# Designing a minibinder against an Atopobiaceae PadR family regulator

A tyrosine on one of the target's helices is the landmark of this site, with two binder helices lying across it. The target is a PadR family transcriptional regulator from Atopobiaceae, possibly one domain of it, and the binder has 89 residues. Structures and outcomes alike are computed rather than measured, with each effect coming from a comparison of predicted interfaces.

Target sequence: MILCVLLQGPSYGYEVSKRIRQISGDLYTVKETTLYSAFARLEKGGLVESFPQVAENGKRRTYYRITPAGIDHYQARCREWKLTKDVVGRFMEGCGA

Starting binder: GNEEDLSLSELKKIALNLIAEVIDKAEEKGDEDLADAAFEAGVAIIKNKDITKEDLQEAANIARAALEEGDVEKAERKFEKFIEKLKSR

In silico complex, binder last:
Amino acid sequence: MILCVLLQGPSYGYEVSKRIRQISGDLYTVKETTLYSAFARLEKGGLVESFPQVAENGKRRTYYRITPAGIDHYQARCREWKLTKDVVGRFMEGCGA
Amino acid sequence: GNEEDLSLSELKKIALNLIAEVIDKAEEKGDEDLADAAFEAGVAIIKNKDITKEDLQEAANIARAALEEGDVEKAERKFEKFIEKLKSR
Repeated sequence: MILCVLLQGPSYGYEVSKRIRQISGDLYTVKETTLYSAFARLEKGGLVESFPQVAENGKRRTYYRITPAGIDHYQARCREWKLTKDVVGRFMEGCGA
Repeated sequence: GNEEDLSLSELKKIALNLIAEVIDKAEEKGDEDLADAAFEAGVAIIKNKDITKEDLQEAANIARAALEEGDVEKAERKFEKFIEKLKSR
């Protein structure tokens, strides 16, 4: 998830895409077109903001950082996921002998 | 409804998918600068409310040239100029 990556610090768009693939491994491939839309929506919604910065290789890039609203949104998503995971875990323990 | 939205929407889809192919090809070659320039072009297209059919055709043509001719340095610069043009409007 883009917000999760940006909690680690500001990053440019392609770098975020690479880190998402590293986190997901070979289990799930996120399409680039999905990522374009996600960045635009997160920025429009005020969860992420962009700014110019020079990368380590000297190239000017657009960097993105998570906002306070983005942090609140991410924490809410994490609480919902934790609940879902606990429920599924209890169900699987009951079924999985 | 507006028939322009349908045609504009189709061109947008084509351009964004071609840009995604450029990103994949750039990654295979280790060309991170091209990959990021293409990525930001995709974001810029989606963010721009005033994007025209001509803009989308330009983006698609840049992507096609990069995929067919393999001239990655030209593609990087063209995407950067394309993004700057959209921001200036």

That tyrosine is Y36. Residue names refer to the target unless marked as the binder's, and changes are always to the binder. Each mutant is made from, and compared with, the current lead, initially the starting binder.

## Mutant 1

The changes are D to L at position 24, D to E at position 36 and F to Y at position 39. The first helix's aspartate sits near the like charge of target E32. On the second helix, the other aspartate contacts Y12, Y14 and R61, and the phenylalanine nestles among G13, S17, L35, Y36 and target F39.

The predicted grip loosens greatly. No reliable pose emerges; perhaps the pocket cannot accommodate tyrosine's hydroxyl.

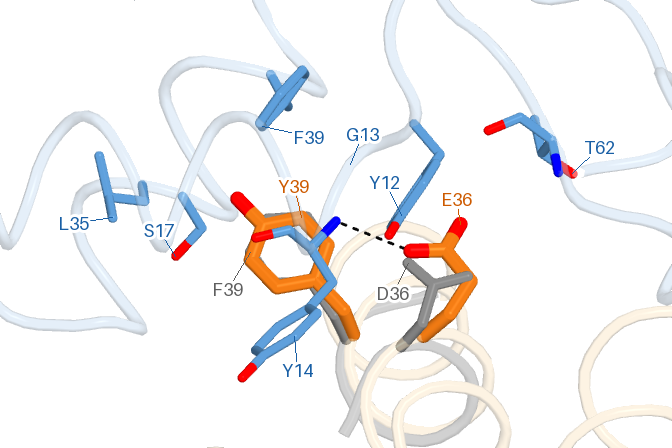
Binder F to Y at 39 and D to E at 36 near target Y14, L35 and F39, with old side chains gray, new ones orange and the target blue. Throughout, dashed lines are the polar contacts of just the one model drawn; the text follows the consensus of the predictions, so the two can differ.

## Mutant 2

This mutant has I to S at position 19, D to R at position 24, E to D at position 27 and D to N at position 36. The isoleucine rests on Y36, positions 24 and 27 lie near target E32, and positions 27 and 36 touch Y14 and pair with R21 and R61, respectively.

Binding is expected to strengthen, making this the current lead. Serine hydrogen-bonds to Y36, aspartate to Y14, and asparagine keeps the bond to the Y14 backbone. The R21 and R61 pairings go, but arginine forms a salt bridge with target E32. Turning repulsion into attraction plausibly helps, though no change is isolated.

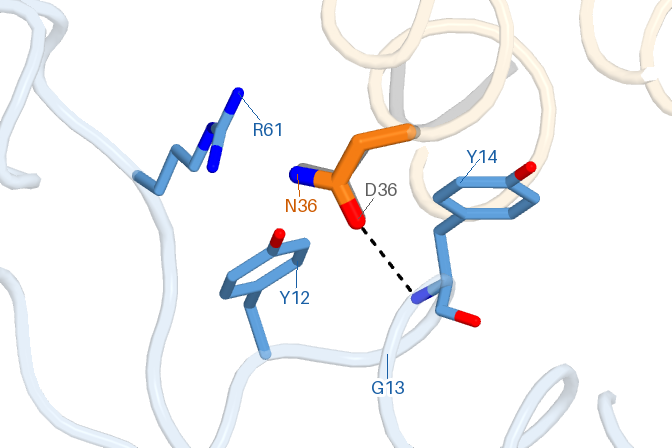
D to N at 36, with target Y12, Y14 and R61.

## Mutant 3

The binder is altered by E to K at position 32, F to D at position 39 and I to T at position 46. The glutamate pairs with K18, the phenylalanine fills its pocket, and the isoleucine covers Y36 and A40.

Its predicted grip is thereby greatly loosened, leaving no dependable pose. Lysine probably repels K18, and burying aspartate is likely costly.

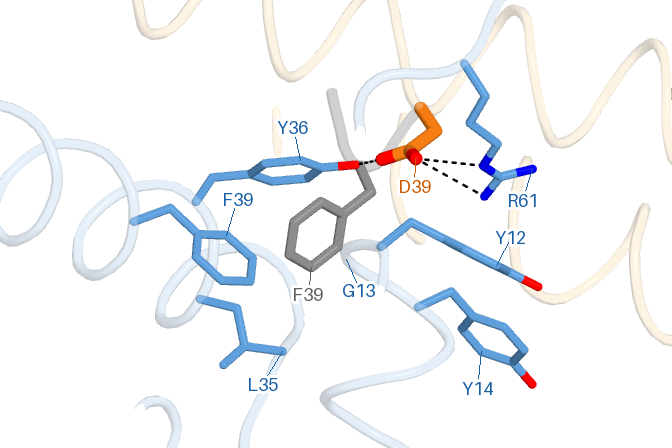
F to D at 39, with target L35, Y36 and F39.

## Mutant 4

Here the changes are E to D at position 32, N to D at position 36, A to S at position 37 and K to R at position 53. The first two residues lie against Y14; the others have no lasting target contact.

The modelled grip neither tightens nor loosens, so the lead stays. Position 32 retains K18 and position 36 regains its R61 salt bridge, which apparently adds little.

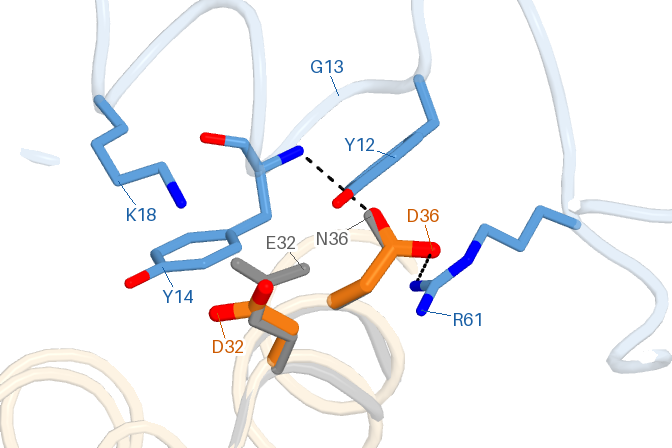
N to D at 36 and E to D at 32, with target Y14, K18 and R61.

## Mutant 5

The sole change is I to V at position 23, where the first helix meets Y14, Y36 and target E32.

The prediction is stronger binding, and this becomes the current lead. Valine touches only target E32, while binder S19 now packs on Y36 and binder V43 on target F39. The smaller side chain may let its neighbors settle closer.

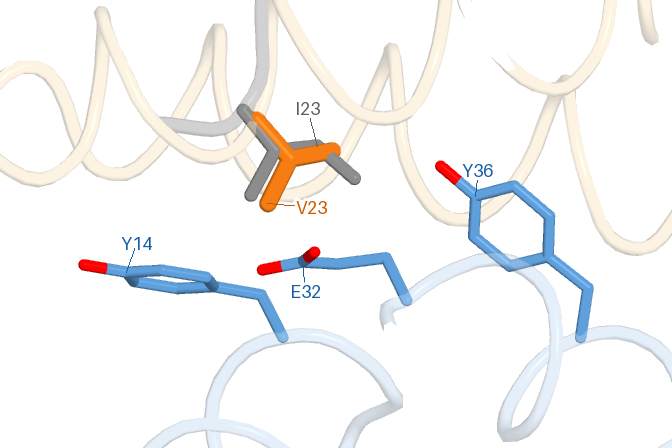
I to V at 23, with target Y14, E32 and Y36.

## Mutant 6

The binder takes A to L at position 20, E to D at position 40 and G to H at position 42. The alanine touches target E32 and bonds to Y36 through its backbone, the glutamate hydrogen-bonds to Y64, and the glycine grazes Y36.

Its predicted hold is much weakened. Leucine and histidine both press on Y36, which loses binder L16 and S19, suggesting crowding. Aspartate trades Y64 for the T62 backbone.

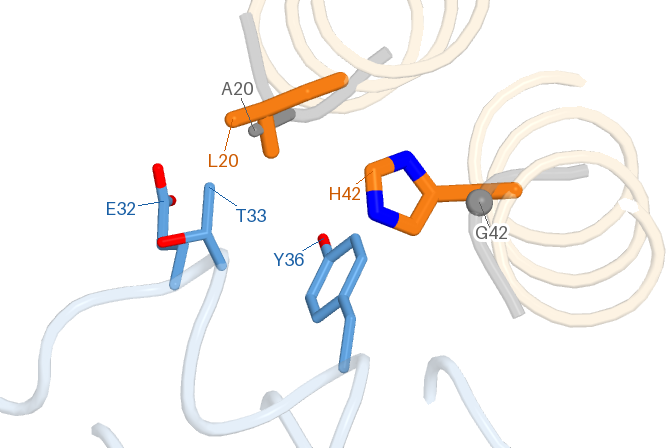
A to L at 20 and G to H at 42, with target E32, T33 and Y36.

## Mutant 7

This mutant combines V to L at position 23, R to K at position 24, E to Y at position 32 and F to M at position 39. The first two residues contact target E32, the glutamate pairs with K18, and the phenylalanine occupies the pocket.

The computed grip loosens. Leucine reaches Y14, but both salt bridges disappear and methionine touches only G13 and Y36, probably underfilling the pocket.

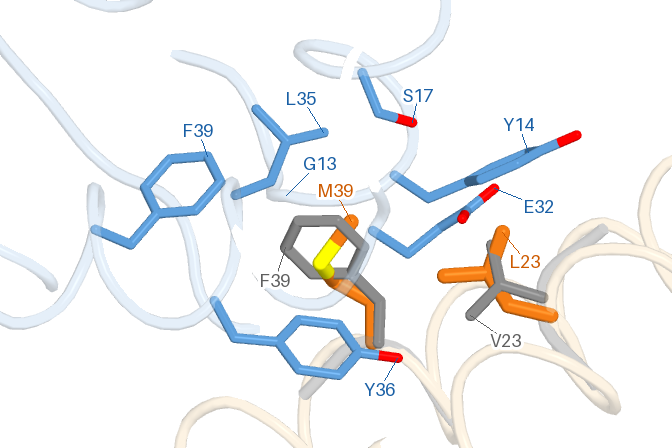
F to M at 39 and V to L at 23, with target Y14, L35, Y36 and F39.

## Mutant 8

The changes are R to Q at position 24, A to Q at position 35 and E to L at position 84. The arginine pairs with target E32, the alanine lies against Y14, and the fourth helix's glutamate brushes R60.

Binding is expected to weaken sharply. Position 24 now offers just a hydrogen bond, and leucine makes no stable contact. Glutamine at 35 may crowd Y14, which loses its packing with binder E32.

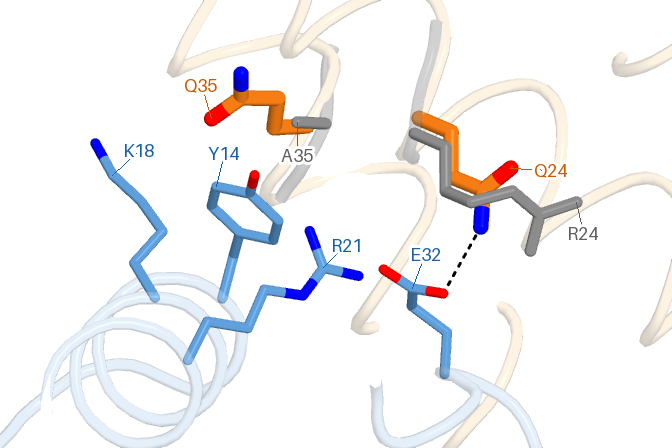
A to Q at 35 and R to Q at 24, with target Y14 and E32.

## Mutant 9

The binder receives E to D at position 32, K to E at position 49 and A to F at position 66. Of the old residues, only the glutamate steadily contacts the target, at Y14 and K18.

Its predicted grip stays about as it was, and the lead stands. Aspartate preserves both contacts and phenylalanine makes none. Position 49, in a loop, pairs with K44 to no evident benefit, perhaps because exposed charges are already well solvated.

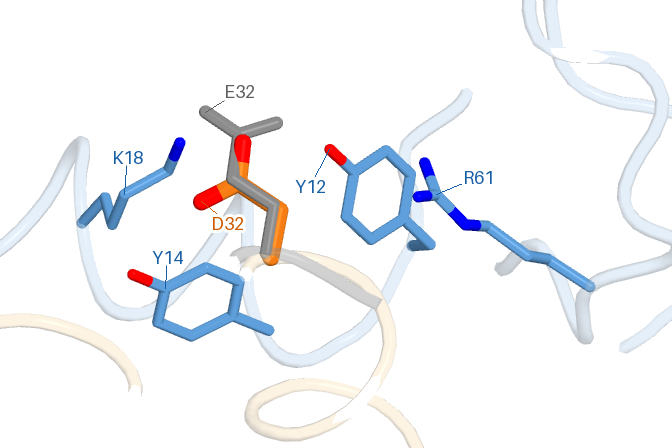
E to D at 32, with target Y14 and K18.

## Mutant 10

This mutant has S to T at position 19, A to G at position 20, E to P at position 40 and E to V at position 84. The first two residues bond to Y36, position 40 bonds to Y64, and position 84 skims R60.

The modelled grip loosens drastically, without a credible pose. Proline and glycine both destabilize helices, a likely explanation.

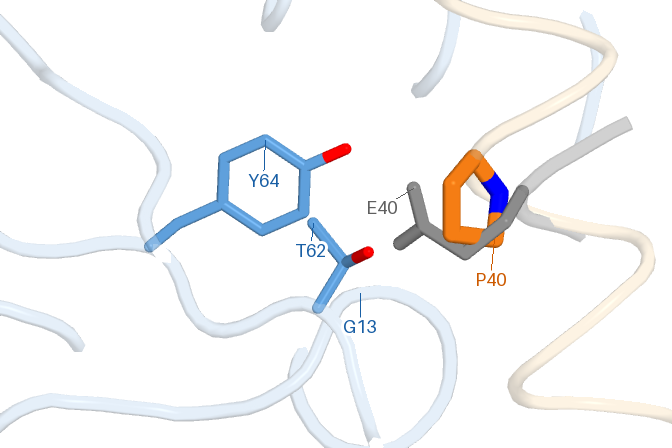
E to P at 40, with target G13, T62 and Y64.

## Mutant 11

The one change is S to P at position 19, where serine packs against Y36 and hydrogen-bonds to it.

The prediction is much weaker binding. Proline scarcely reaches Y36, and the backbone bond from binder A20 also goes. It lacks a hydroxyl and probably distorts the first helix.

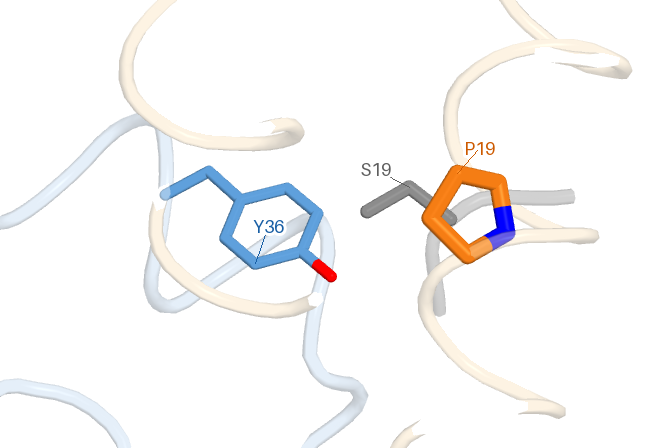
S to P at 19, with target Y36.

## Mutant 12

The binder is altered by E to D at position 32, I to E at position 46 and K to R at position 53. The glutamate meets Y14 and K18, the isoleucine Y36 and A40, and the lysine nothing consistently.

Its predicted hold is essentially unchanged, as is the lead. Aspartate keeps its partners, and the new glutamate lies on Y36 and S37, suggesting that position 46 is exposed enough to tolerate charge.

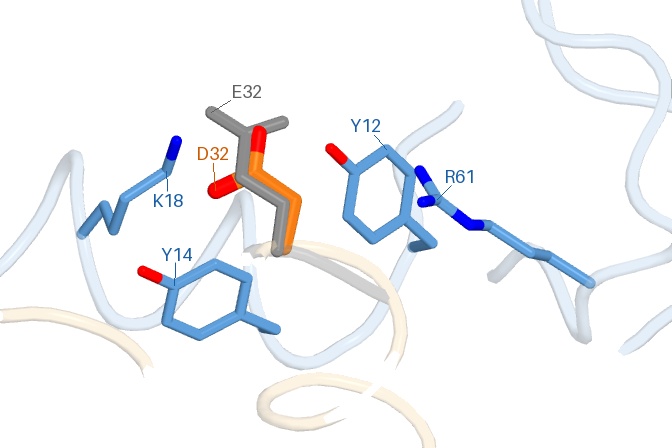
E to D at 32, with target Y12, Y14 and K18.

## Mutant 13

The changes are G to S at position 1, V to I at position 43 and K to E at position 49. Only the valine has steady contacts, with Y36 and target F39.

The predicted grip tightens, and this becomes the current lead. Isoleucine touches the same rings, glutamate just brushes K44, and serine stays clear. A fuller hydrophobic fit is plausible, but the contacts do not settle the cause.

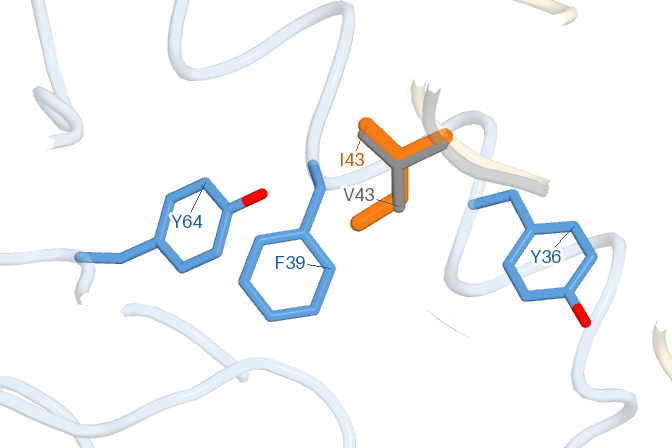
V to I at 43, with target Y36, F39 and Y64.

## Mutant 14

The change is E to D at position 32 alone, where glutamate lies on Y14 and pairs with K18.

Binding is expected to stay about the same, so the lead remains. Both contacts survive, suggesting that charge matters more here than length.

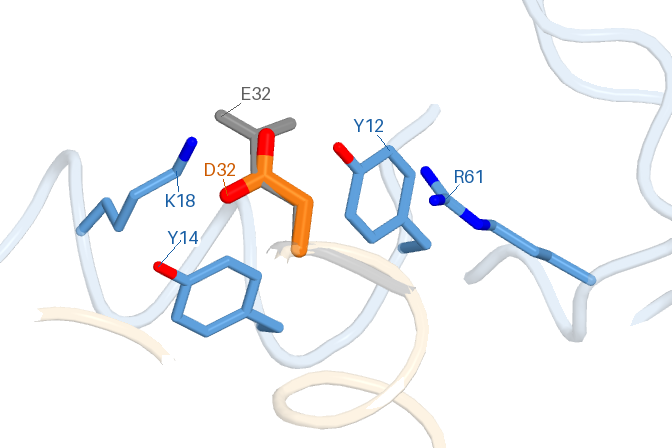
E to D at 32, with target Y14, K18 and R61.

## Mutant 15

The binder takes E to Q at position 32, N to D at position 36, I to F at position 46 and K to I at position 47. The first two residues contact Y14, the last two A40, and positions 32 and 47 pair with K18 and E43, respectively.

Its computed grip is thereby loosened. Glutamine bonds to Y12, aspartate pairs with R61 and phenylalanine meets Y36 and S37. These gains may not repay the lost K18 and E43 salt bridges.

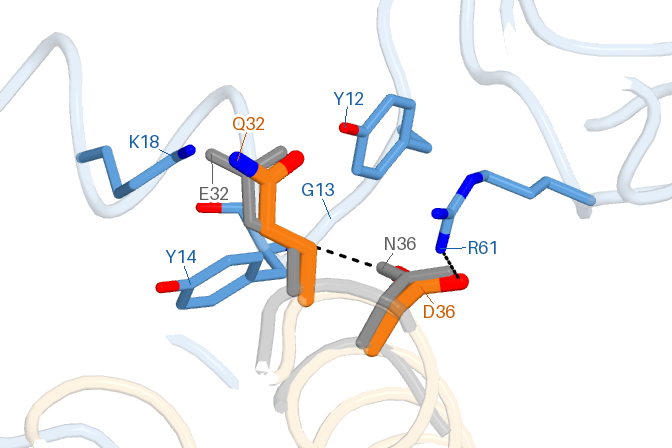
N to D at 36 and E to Q at 32, with target Y12, K18 and R61.

## Mutant 16

This mutant carries N to S at position 36, F to L at position 39, G to S at position 42 and I to V at position 46. The asparagine bonds to the Y14 backbone, and the other three border Y36, glycine only faintly.

The modelled grip loosens greatly. The backbone bond goes, leucine misses S17, L35 and target F39, and valine keeps only A40. Serine at 42 meets Y36 as binder L16 and S19 leave it, again suggesting crowding.

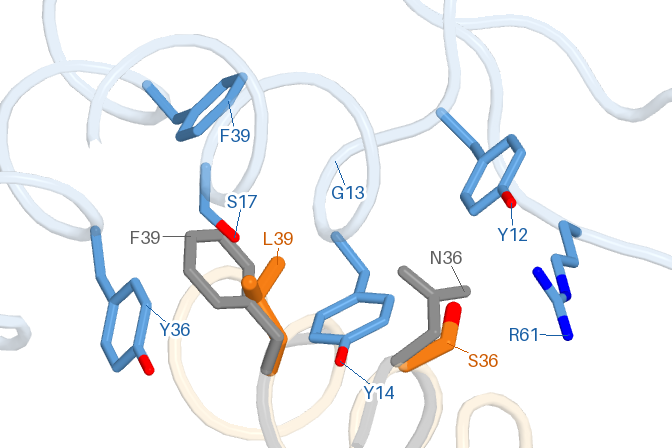
F to L at 39 and N to S at 36, with target Y14, Y36 and F39.

## Mutant 17

The changes are L to M at position 16, S to A at position 19, D to Y at position 33 and E to N at position 76. The first two residues hold Y36, while the acids pair with R61 and K59, respectively.

The prediction is far weaker binding. Methionine and alanine hardly reach Y36, and both salt bridges vanish, although tyrosine still bonds to N57. Any of these losses could contribute.

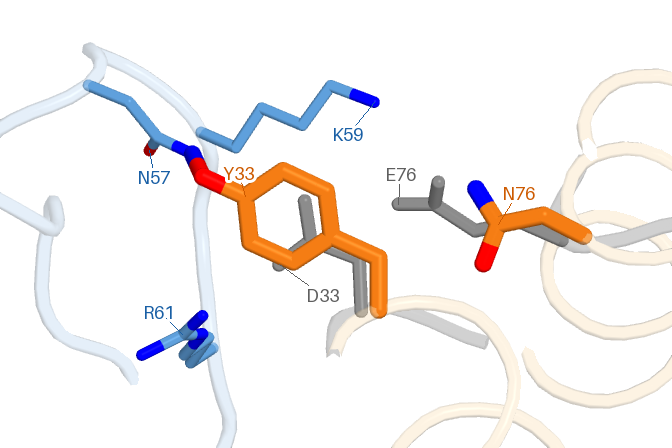
D to Y at 33 and E to N at 76, with target N57, K59 and R61.

## Mutant 18

The binder receives L to V at position 16, A to G at position 38 and E to K at position 76. The leucine rests on Y36, the alanine grazes it, and the glutamate pairs with K59.

Its predicted hold slackens. Valine touches T33 and Y36, but the K59 salt bridge is lost, and glycine may destabilize the second helix.

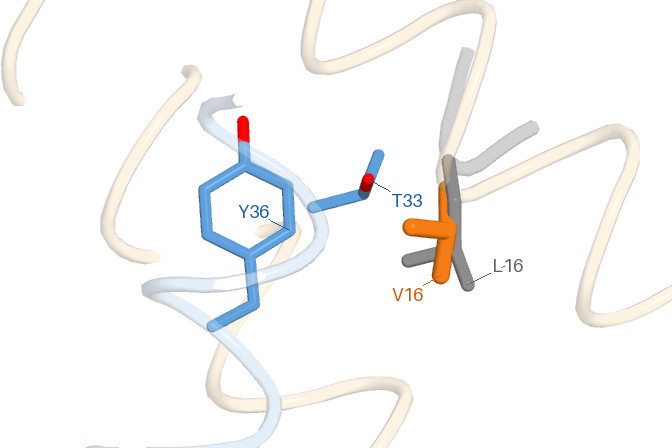
L to V at 16, with target T33 and Y36.

## What this target wants

The best design is mutant 13, which also carries the changes of mutants 2 and 5 and is predicted to bind far better than the starting binder.

Final binder: SNEEDLSLSELKKIALNLSAEVVRKADEKGDEDLANAAFEAGIAIIKNEDITKEDLQEAANIARAALEEGDVEKAERKFEKFIEKLKSR

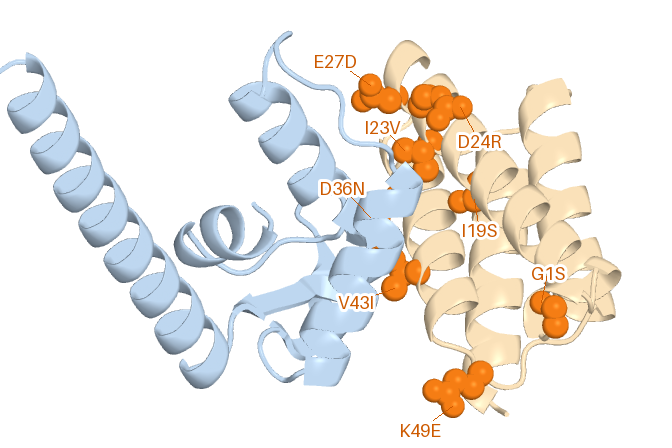
The whole final complex, with the target pale blue, the binder pale orange and side chains that differ from the start as orange spheres.

The predictions favor phenylalanine at binder position 39, in the pocket between Y14 and Y36; every replacement fares worse, though none is tried alone. Around Y36 they favor leucine at 16, serine at 19, isoleucine at 43 and small residues at 20 and 42. Valine beats isoleucine at 23.

Near Y14, the favored binder residues are aspartate at 27, alanine at 35 and asparagine or aspartate at 36 to bond the backbone. Charges best complement the target: arginine at 24 for target E32, either acid at 32 for K18, aspartate at 33 for R61, lysine at 47 for E43 and glutamate at 76 for K59. Glutamate at 40 reaches Y64.

The predictions argue against proline in the contact helices, extra bulk beside Y36 and giving up these charge pairs. Additional salt bridges, from position 36 to R61 or from position 49 to K44, show no clear predicted benefit.